User: How does a nanobody grip a mostly helical surface where greasy leucines lie among charged and polar side chains? The target is chorismate mutase from Actinomycetes.

Target sequence: MFVPTSAIPTTTSSAANMVTTSTGPDEHIADLRDHINDIDTQLVDLWRQRAALSKEIGTTRVAAGGTRLVLSREREILQHFSTELGEDGTQLALLLLRAGRGKL

Starting nanobody: QVQLQESGGGLVQAGGSLRLSCAASGSTSSIVLVGWYRQAPGKLRELVAAIYSDGDIIYADSVKGRFTISRDNAKNTVYLQMNSLKAEDTAVYYCNAGSVKHGKLNEYWGQGTQVTVSS

The predicted pose of the binder on its target:
């Protein structure tokens, strides 16, 4: 629950507030914030799923005698995110790769 | 453009230590990872250790506890401290840097420095 009540007596919804015609921008902002919260939840879930898959790949590769292949994959991921999101993508990819390595 | 210069290799007795240096010059601010690799005669090149721009570090299992990678940002230099050296560590050691600029990853290699561990 973020600052959904960002502005003012936000949706405290007293009866008086319910009958006002103050709808519009505040309701739209609240709706947008609800959608962002849903997206944030999905991002966290995807982050956790990605980290778990990366860890499973790592253990599988070690069992098979792996490994320089790990850094070539990490470079591909850095390239992909950097291409799609620029410098922010590079930083995001570094965080995702660290999460996938697991032991810190 | 990034240029890498390795130094610090040589002959050392088993159980001894060496410190390798990889000095980077040129457009070094875009480097996101630096790795040490090694290649023994007749074998494939293998990763030894790497350090990322965020400070995270990885090691090959064969060197964990014996080798330490570190960085001096003021000198644009990455070090590999190699302790408790074994004959199996004999190889040419190469420095590698990954750099991201304008959304493209570029890879750079040094010329290599020989490490020979005698018994």
């Amino acid at each position: 629950m973020f600052v959904p009540t960002s502005a003012i007596p936000t949706t405290t919804s007293s009866a008086a507030n319910m009958v006002t015609t103050s709808t519009g921008p505040d309701e739209h902002i609240a709706d947008l914030r609800d959608h962002i919260n849903d997206i944030d939840t999905q991002l966290v879930d995807l982050w956790r799923q990605r980290a778990a898959l990366s860890k499973e790949i790592g253990t599988t590769r070690v069992a098979a005698g792996g490994t320089r292949l790990v850094l070539s994959r990490e470079r591909e991921i850095l390239q992909h995110f950097s291409t799609e999101l620029g410098e922010d993508g590079t930083q995001l990819a570094l965080l995702l790769l660290r999460a996938g390595r697991g032991k810190l | 453009q990034v240029q890498l210069q390795e130094s610090g290799g040589g002959l050392v007795q088993a159980g001894g230590s060496l410190r390798l240096s990889c000095a980077a010059s040129g457009s070094t601010s875009s480097i996101v990872l630096v790795g040490w690799y090694r290649q023994a005669p007749g074998k494939l090149r293998e990763l030894v250790a790497a350090i990322y721009s965020d400070g995270d570090i990885i090691y090959a299992d064969s060197v964990k506890g014996r080798f330490t990678i570190s960085r001096d940002n003021a000198k644009n230099t990455v070090y590999l401290q190699m302790n408790s050296l074994k004959a199996e560590d004999t190889a040419v050691y190469y420095c590698n840097a990954g750099s991201v600029k304008h959304g493209k990853l570029n890879e750079y290699w040094g010329q290599g420095t020989q490490v020979t561990v005698s018994s």

Model: It has to cover the leucines while offering partners to any polar groups it shields from water. The structures here are computed, and every verdict on binding is a prediction from a modeled interface, not a measurement. Numbering is sequential along each chain, not an antibody scheme.

At the start, the binder's framework Y37 and CDR3 residues N96, L105 and E107 gather around target R75. Its CDR2 faces target E74, R98 and R101, while its L47 and I58 rest against target L71.

User: What do V100L, K104I and E107Q do together in CDR3?

Model: The design ranks lower than the start. Binder E107 loses the charge behind its salt bridge to target R75, while V100 only grazes target S82 and T90, and K104 grazes Q79. The variant has no reliable pose, so its contacts cannot say which edit is responsible.

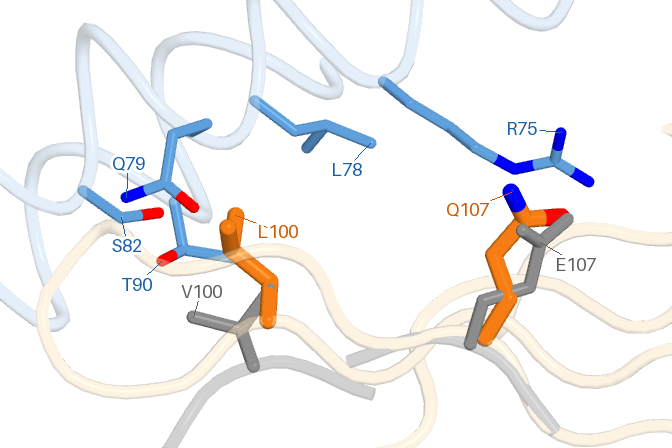
E107Q and V100L overlaid on the earlier pose near target R75, L78 and S82, with old side chains gray, new ones orange and target residues blue. Throughout, dashed lines are the polar contacts of just the one model drawn; the text follows the consensus of the predictions, so the two can differ.

User: And E107Q paired with L33I in CDR1?

Model: This also ranks lower. Binder L33 lightly touches target R75 and L78 in the start, and isoleucine moves its branch closer to the backbone. Losing the E107 salt bridge is a possible cause, but the placement is uncertain and neither edit is isolated.

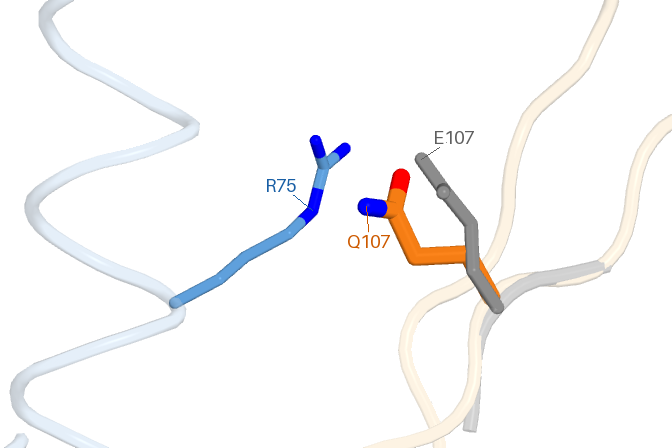
E107Q overlaid on the earlier pose beside target R75.

User: What about S53W and D54S in CDR2, with G103D in CDR3?

Model: Together they are predicted to destabilize the complex. In the start, binder S53 brushes target L94, D54 forms a salt bridge with target R98, and the G103 backbone hydrogen-bonds to target Q79 and T83. Added bulk, a lost charge pair or a stiffer loop could each matter, and no dependable pose emerges to separate them.

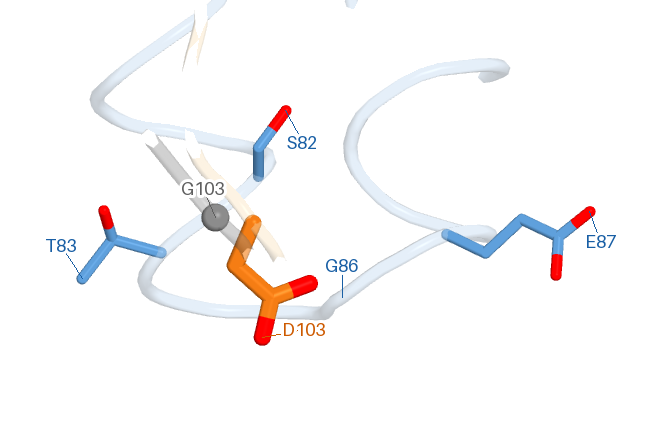
G103D near target S82, T83, G86 and E87.

User: How does K101L fare alone?

Model: It ranks about level with the start. Neither lysine nor leucine at this CDR3 position keeps a steady contact with the target, which probably explains the indifference. The edit is not kept.

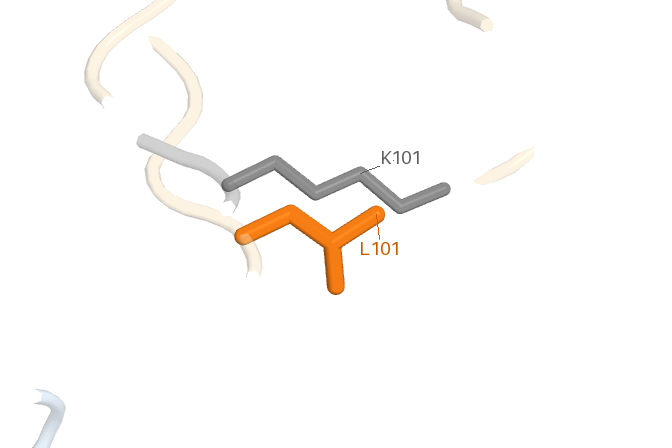
K101L, with no target residue close enough to draw.

User: And Y52N in CDR2?

Model: That edit lowers the ranking. Binder Y52 hydrogen-bonds to target E74 and R101 and lies against R101. The variant cannot be placed with confidence, but asparagine presumably lacks the reach and broad ring surface to do both jobs.

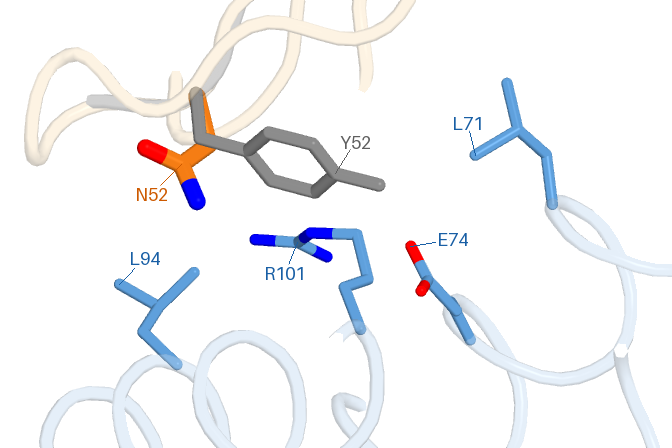
Y52N overlaid on the earlier pose among target L71, E74, L94 and R101.

User: What happens with V100S?

Model: The complex is predicted to be destabilized. Binder V100 only skims target S82 and T90, yet with serine the pose becomes uncertain. That suggests even light nonpolar cover is useful here.

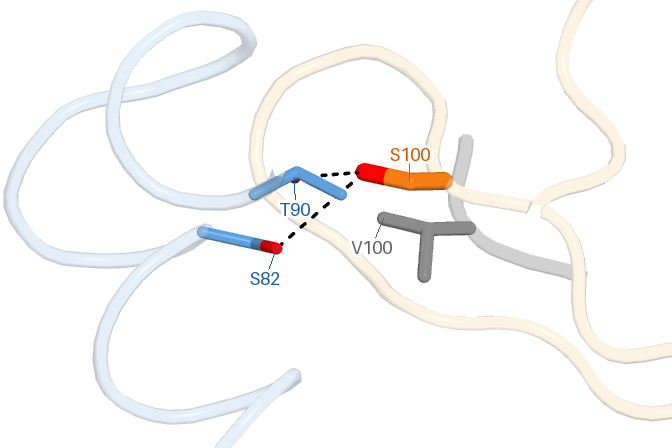
V100S beside target S82 and T90.

User: How about V32I in CDR1, with G103K and E107G?

Model: The combination ranks below the start, which remains the running best. Binder V32 sits at the fringe of target L78, T90 and L94. The other edits put a long side chain on the hydrogen-bonding G103 backbone and remove the salt bridge to target R75. With no trustworthy pose, the cause stays open.

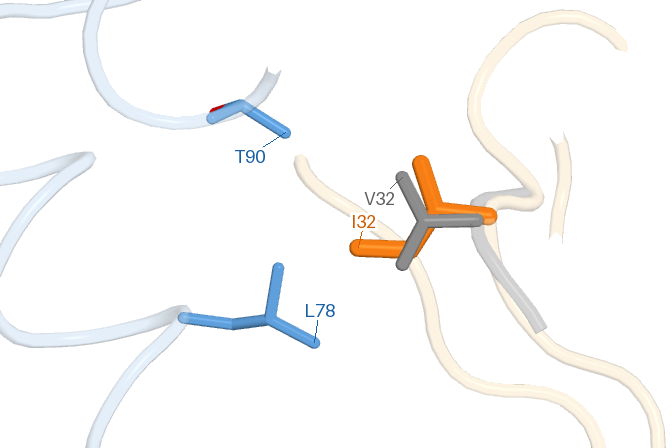
V32I overlaid on the earlier pose near target L78 and T90.

User: What do D54N, V100L and E107Q give?

Model: They rank higher, and all three enter the running best. Binder L100 packs against target L78 and S82, reaching further than valine. N54 exchanges the salt bridge with target R98 for contact with L94, and Q107 leans on target R75 without the charge pair. Elsewhere, binder D56 gains a salt bridge to target R98, Y52 meets L94 and I58 meets R101, though G103 loses its bond to Q79.

Better cover of the target's leucines may outweigh the lost charges. V100L and E107Q also appear in the lower-ranked design with K104I, so the accompanying edit matters and none earns sole credit.

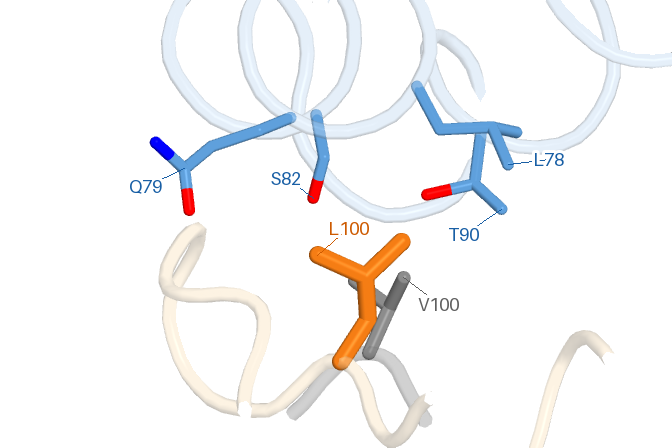
V100L beside target L78, Q79, S82 and T90.

User: What does L33I do by itself on this background?

Model: The ranking is essentially unchanged. Binder L33 grazes target L71 and R75, whereas I33 packs against L71. That extra contact brings no clear predicted benefit, so leucine stays.

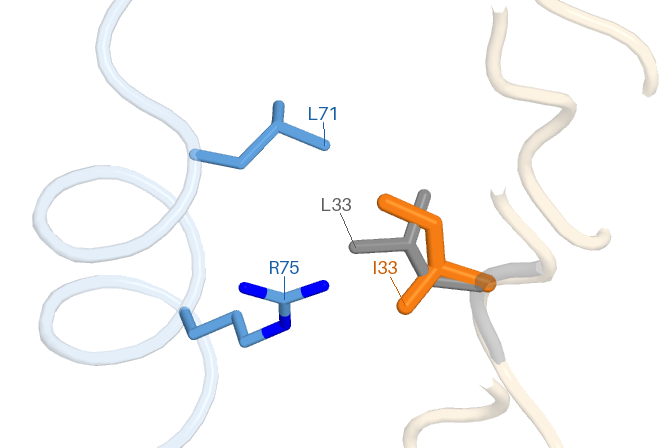
L33I near target L71 and R75.

User: And D56Y in CDR2?

Model: It is predicted to destabilize the complex relative to the running best. Binder D56 forms salt bridges with target R98 and R101, and tyrosine lies against both without matching their charge. Binder Y52 also loses its hydrogen bond to target E74. New contacts from binder L47 to target L69, L100 to T90 and Q107 to R75 do not compensate, suggesting that these arginines prefer an acid.

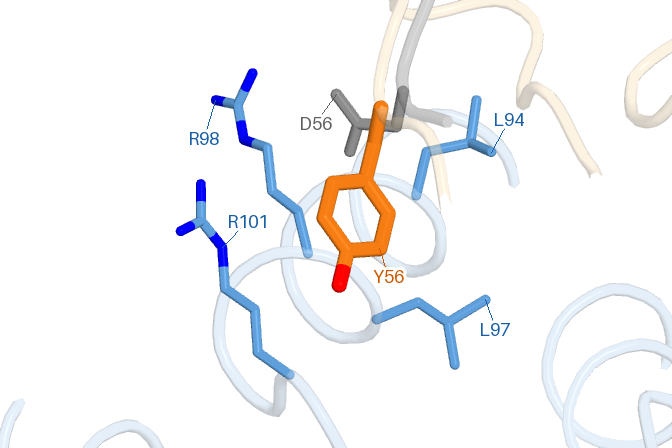
D56Y beside target L94, L97, R98 and R101.

User: What about two aromatics, L33F and G103Y?

Model: That design ranks far lower. Binder F33 packs against target R75 and L78, and Y103 against S82, T83 and G86. However, the backbone bond from 103 to target T83 disappears, binder L100 leaves target L78, and L105 stops packing on Q79. One or both rings may push CDR3 out of its seat.

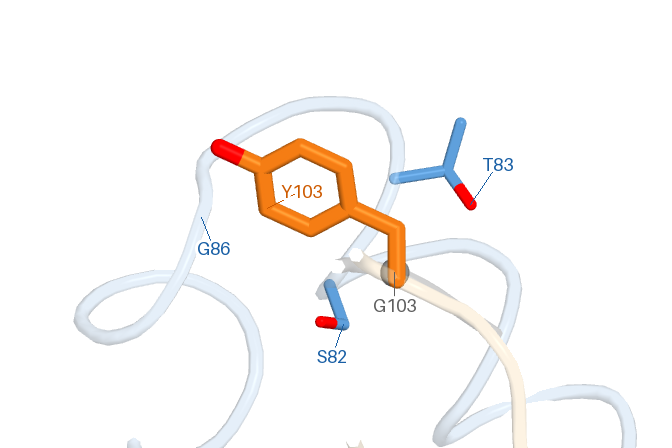
G103Y near target S82, T83 and G86.

User: How do A50L, Y52L and S53H fare in CDR2?

Model: They are predicted to destabilize the complex greatly. In the running best, binder Y52 hydrogen-bonds to target E74 and covers L78 and L94, while A50 and S53 just brush target L71 and L94 respectively. Leucine cannot make that hydrogen bond, and the enlarged neighbors may crowd the site. This is inference, since the variant finds no convincing pose.

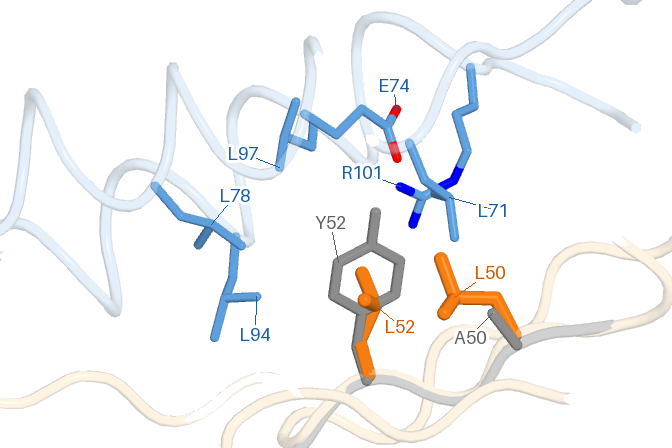
Y52L and A50L overlaid on the earlier pose near target L71, E74, L78, L94 and R101.

User: And G103Q with K104T?

Model: The pair ranks below the running best. Binder Q103 touches target S82 and G86, with its backbone bonding to Q79 instead of T83. Position 104 only grazes target Q79 either way, while binder L100 shifts from target L78 to T90. Glycine may allow a loop shape that keeps L100 on L78, though position 103 is not changed alone.

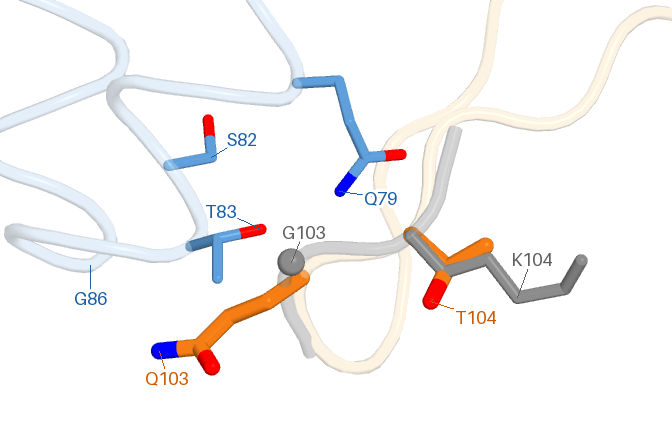
G103Q and K104T near target Q79, S82, T83 and G86.

User: What comes of G98S and H102N in CDR3?

Model: These are predicted to stabilize the complex, and both join the running best. Binder G98 has no steady target contact, but serine's small hydroxyl-bearing side chain hydrogen-bonds to target R75. Binder L33 also settles against target L71. Position 102 makes no lasting contact before or after, so serine is the likelier contributor, although the edits are not separated.

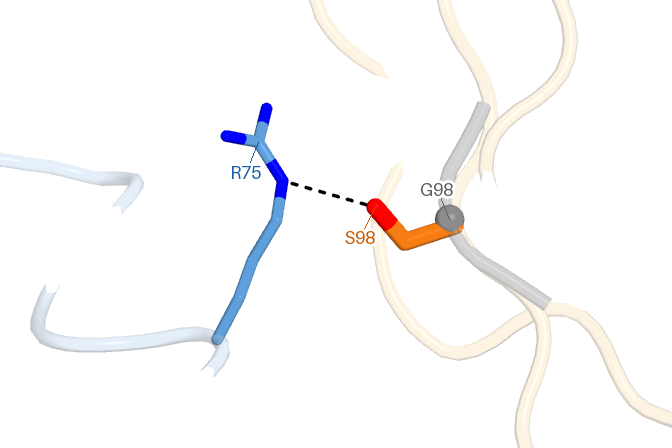
G98S beside target R75.

User: What does L100D do?

Model: It ranks far lower. Binder L100 packs against target L78, Q79 and S82, and the aspartate variant has no credible placement. Burying a carboxylate beside a leucine, away from water, is probably costly. As with V100S, the result points to a nonpolar preference.

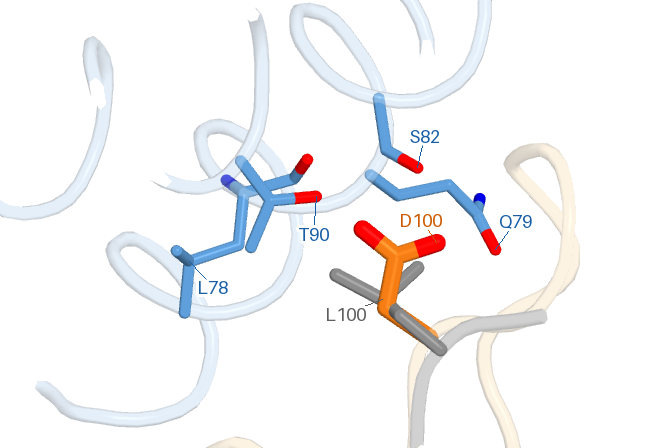
L100D overlaid on the earlier pose near target L78, Q79, S82 and T90.

User: And L33I on the current running best?

Model: Here it ranks higher and is kept. Binder L33 packs against target L71, whereas I33 packs against L78. Before G98S and H102N, the same edit meets L71 and leaves the ranking level. The altered CDR3 may let isoleucine reach a more useful spot, though the contacts do not show how.

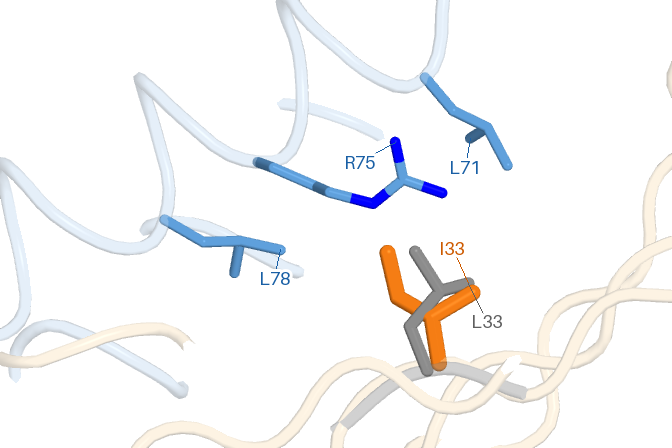
L33I near target L71, R75 and L78.

User: Which design is best overall?

Model: The one carrying L33I, D54N, G98S, V100L, H102N and E107Q. It ranks far higher than the start, with a confidently modeled interface.

Final nanobody: QVQLQESGGGLVQAGGSLRLSCAASGSTSSIVIVGWYRQAPGKLRELVAAIYSNGDIIYADSVKGRFTISRDNAKNTVYLQMNSLKAEDTAVYYCNASSLKNGKLNQYWGQGTQVTVSS

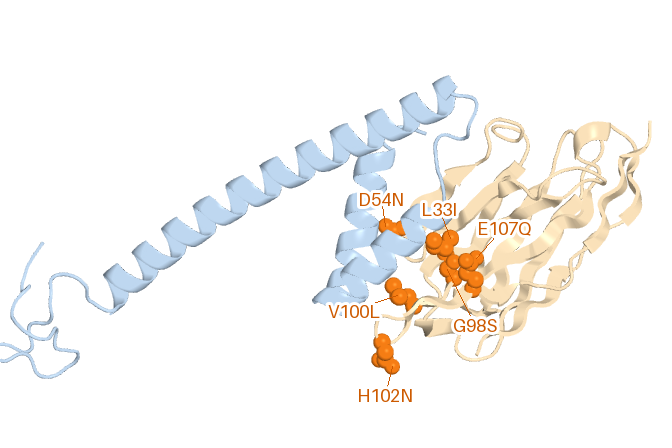
The final complex, with the target pale blue, the binder pale orange and side chains that differ from the start as orange spheres.

User: So what does this target want from a binder?

Model: The predictions favor nonpolar cover for its leucines and polar partners for its arginines. Binder I33 and L100 share target L78, while L47 covers L71 and I58 meets L69 and R101. Target R75 takes hydrogen bonds from binder Y37, N96 and S98, with L105 and Q107 alongside, so a salt bridge there appears optional.

In CDR2, the predictions favor tyrosine at 52, bonding to target E74 and R101 while covering L94, and aspartate at 56, pairing with target R98 and R101. Neutral asparagine suits binder position 54 in this combination. In CDR3, the backbones of G103 and L105 hold target T83 and Q79 respectively.

The predictions disfavor serine or aspartate at binder position 100, replacing Y52, and trading the D56 charge for a ring. Glycine is the safer choice at 103, since every replacement ranks lower, though always alongside other edits. Extra bulk deserves caution wherever it could pull binder L100 away from target L78.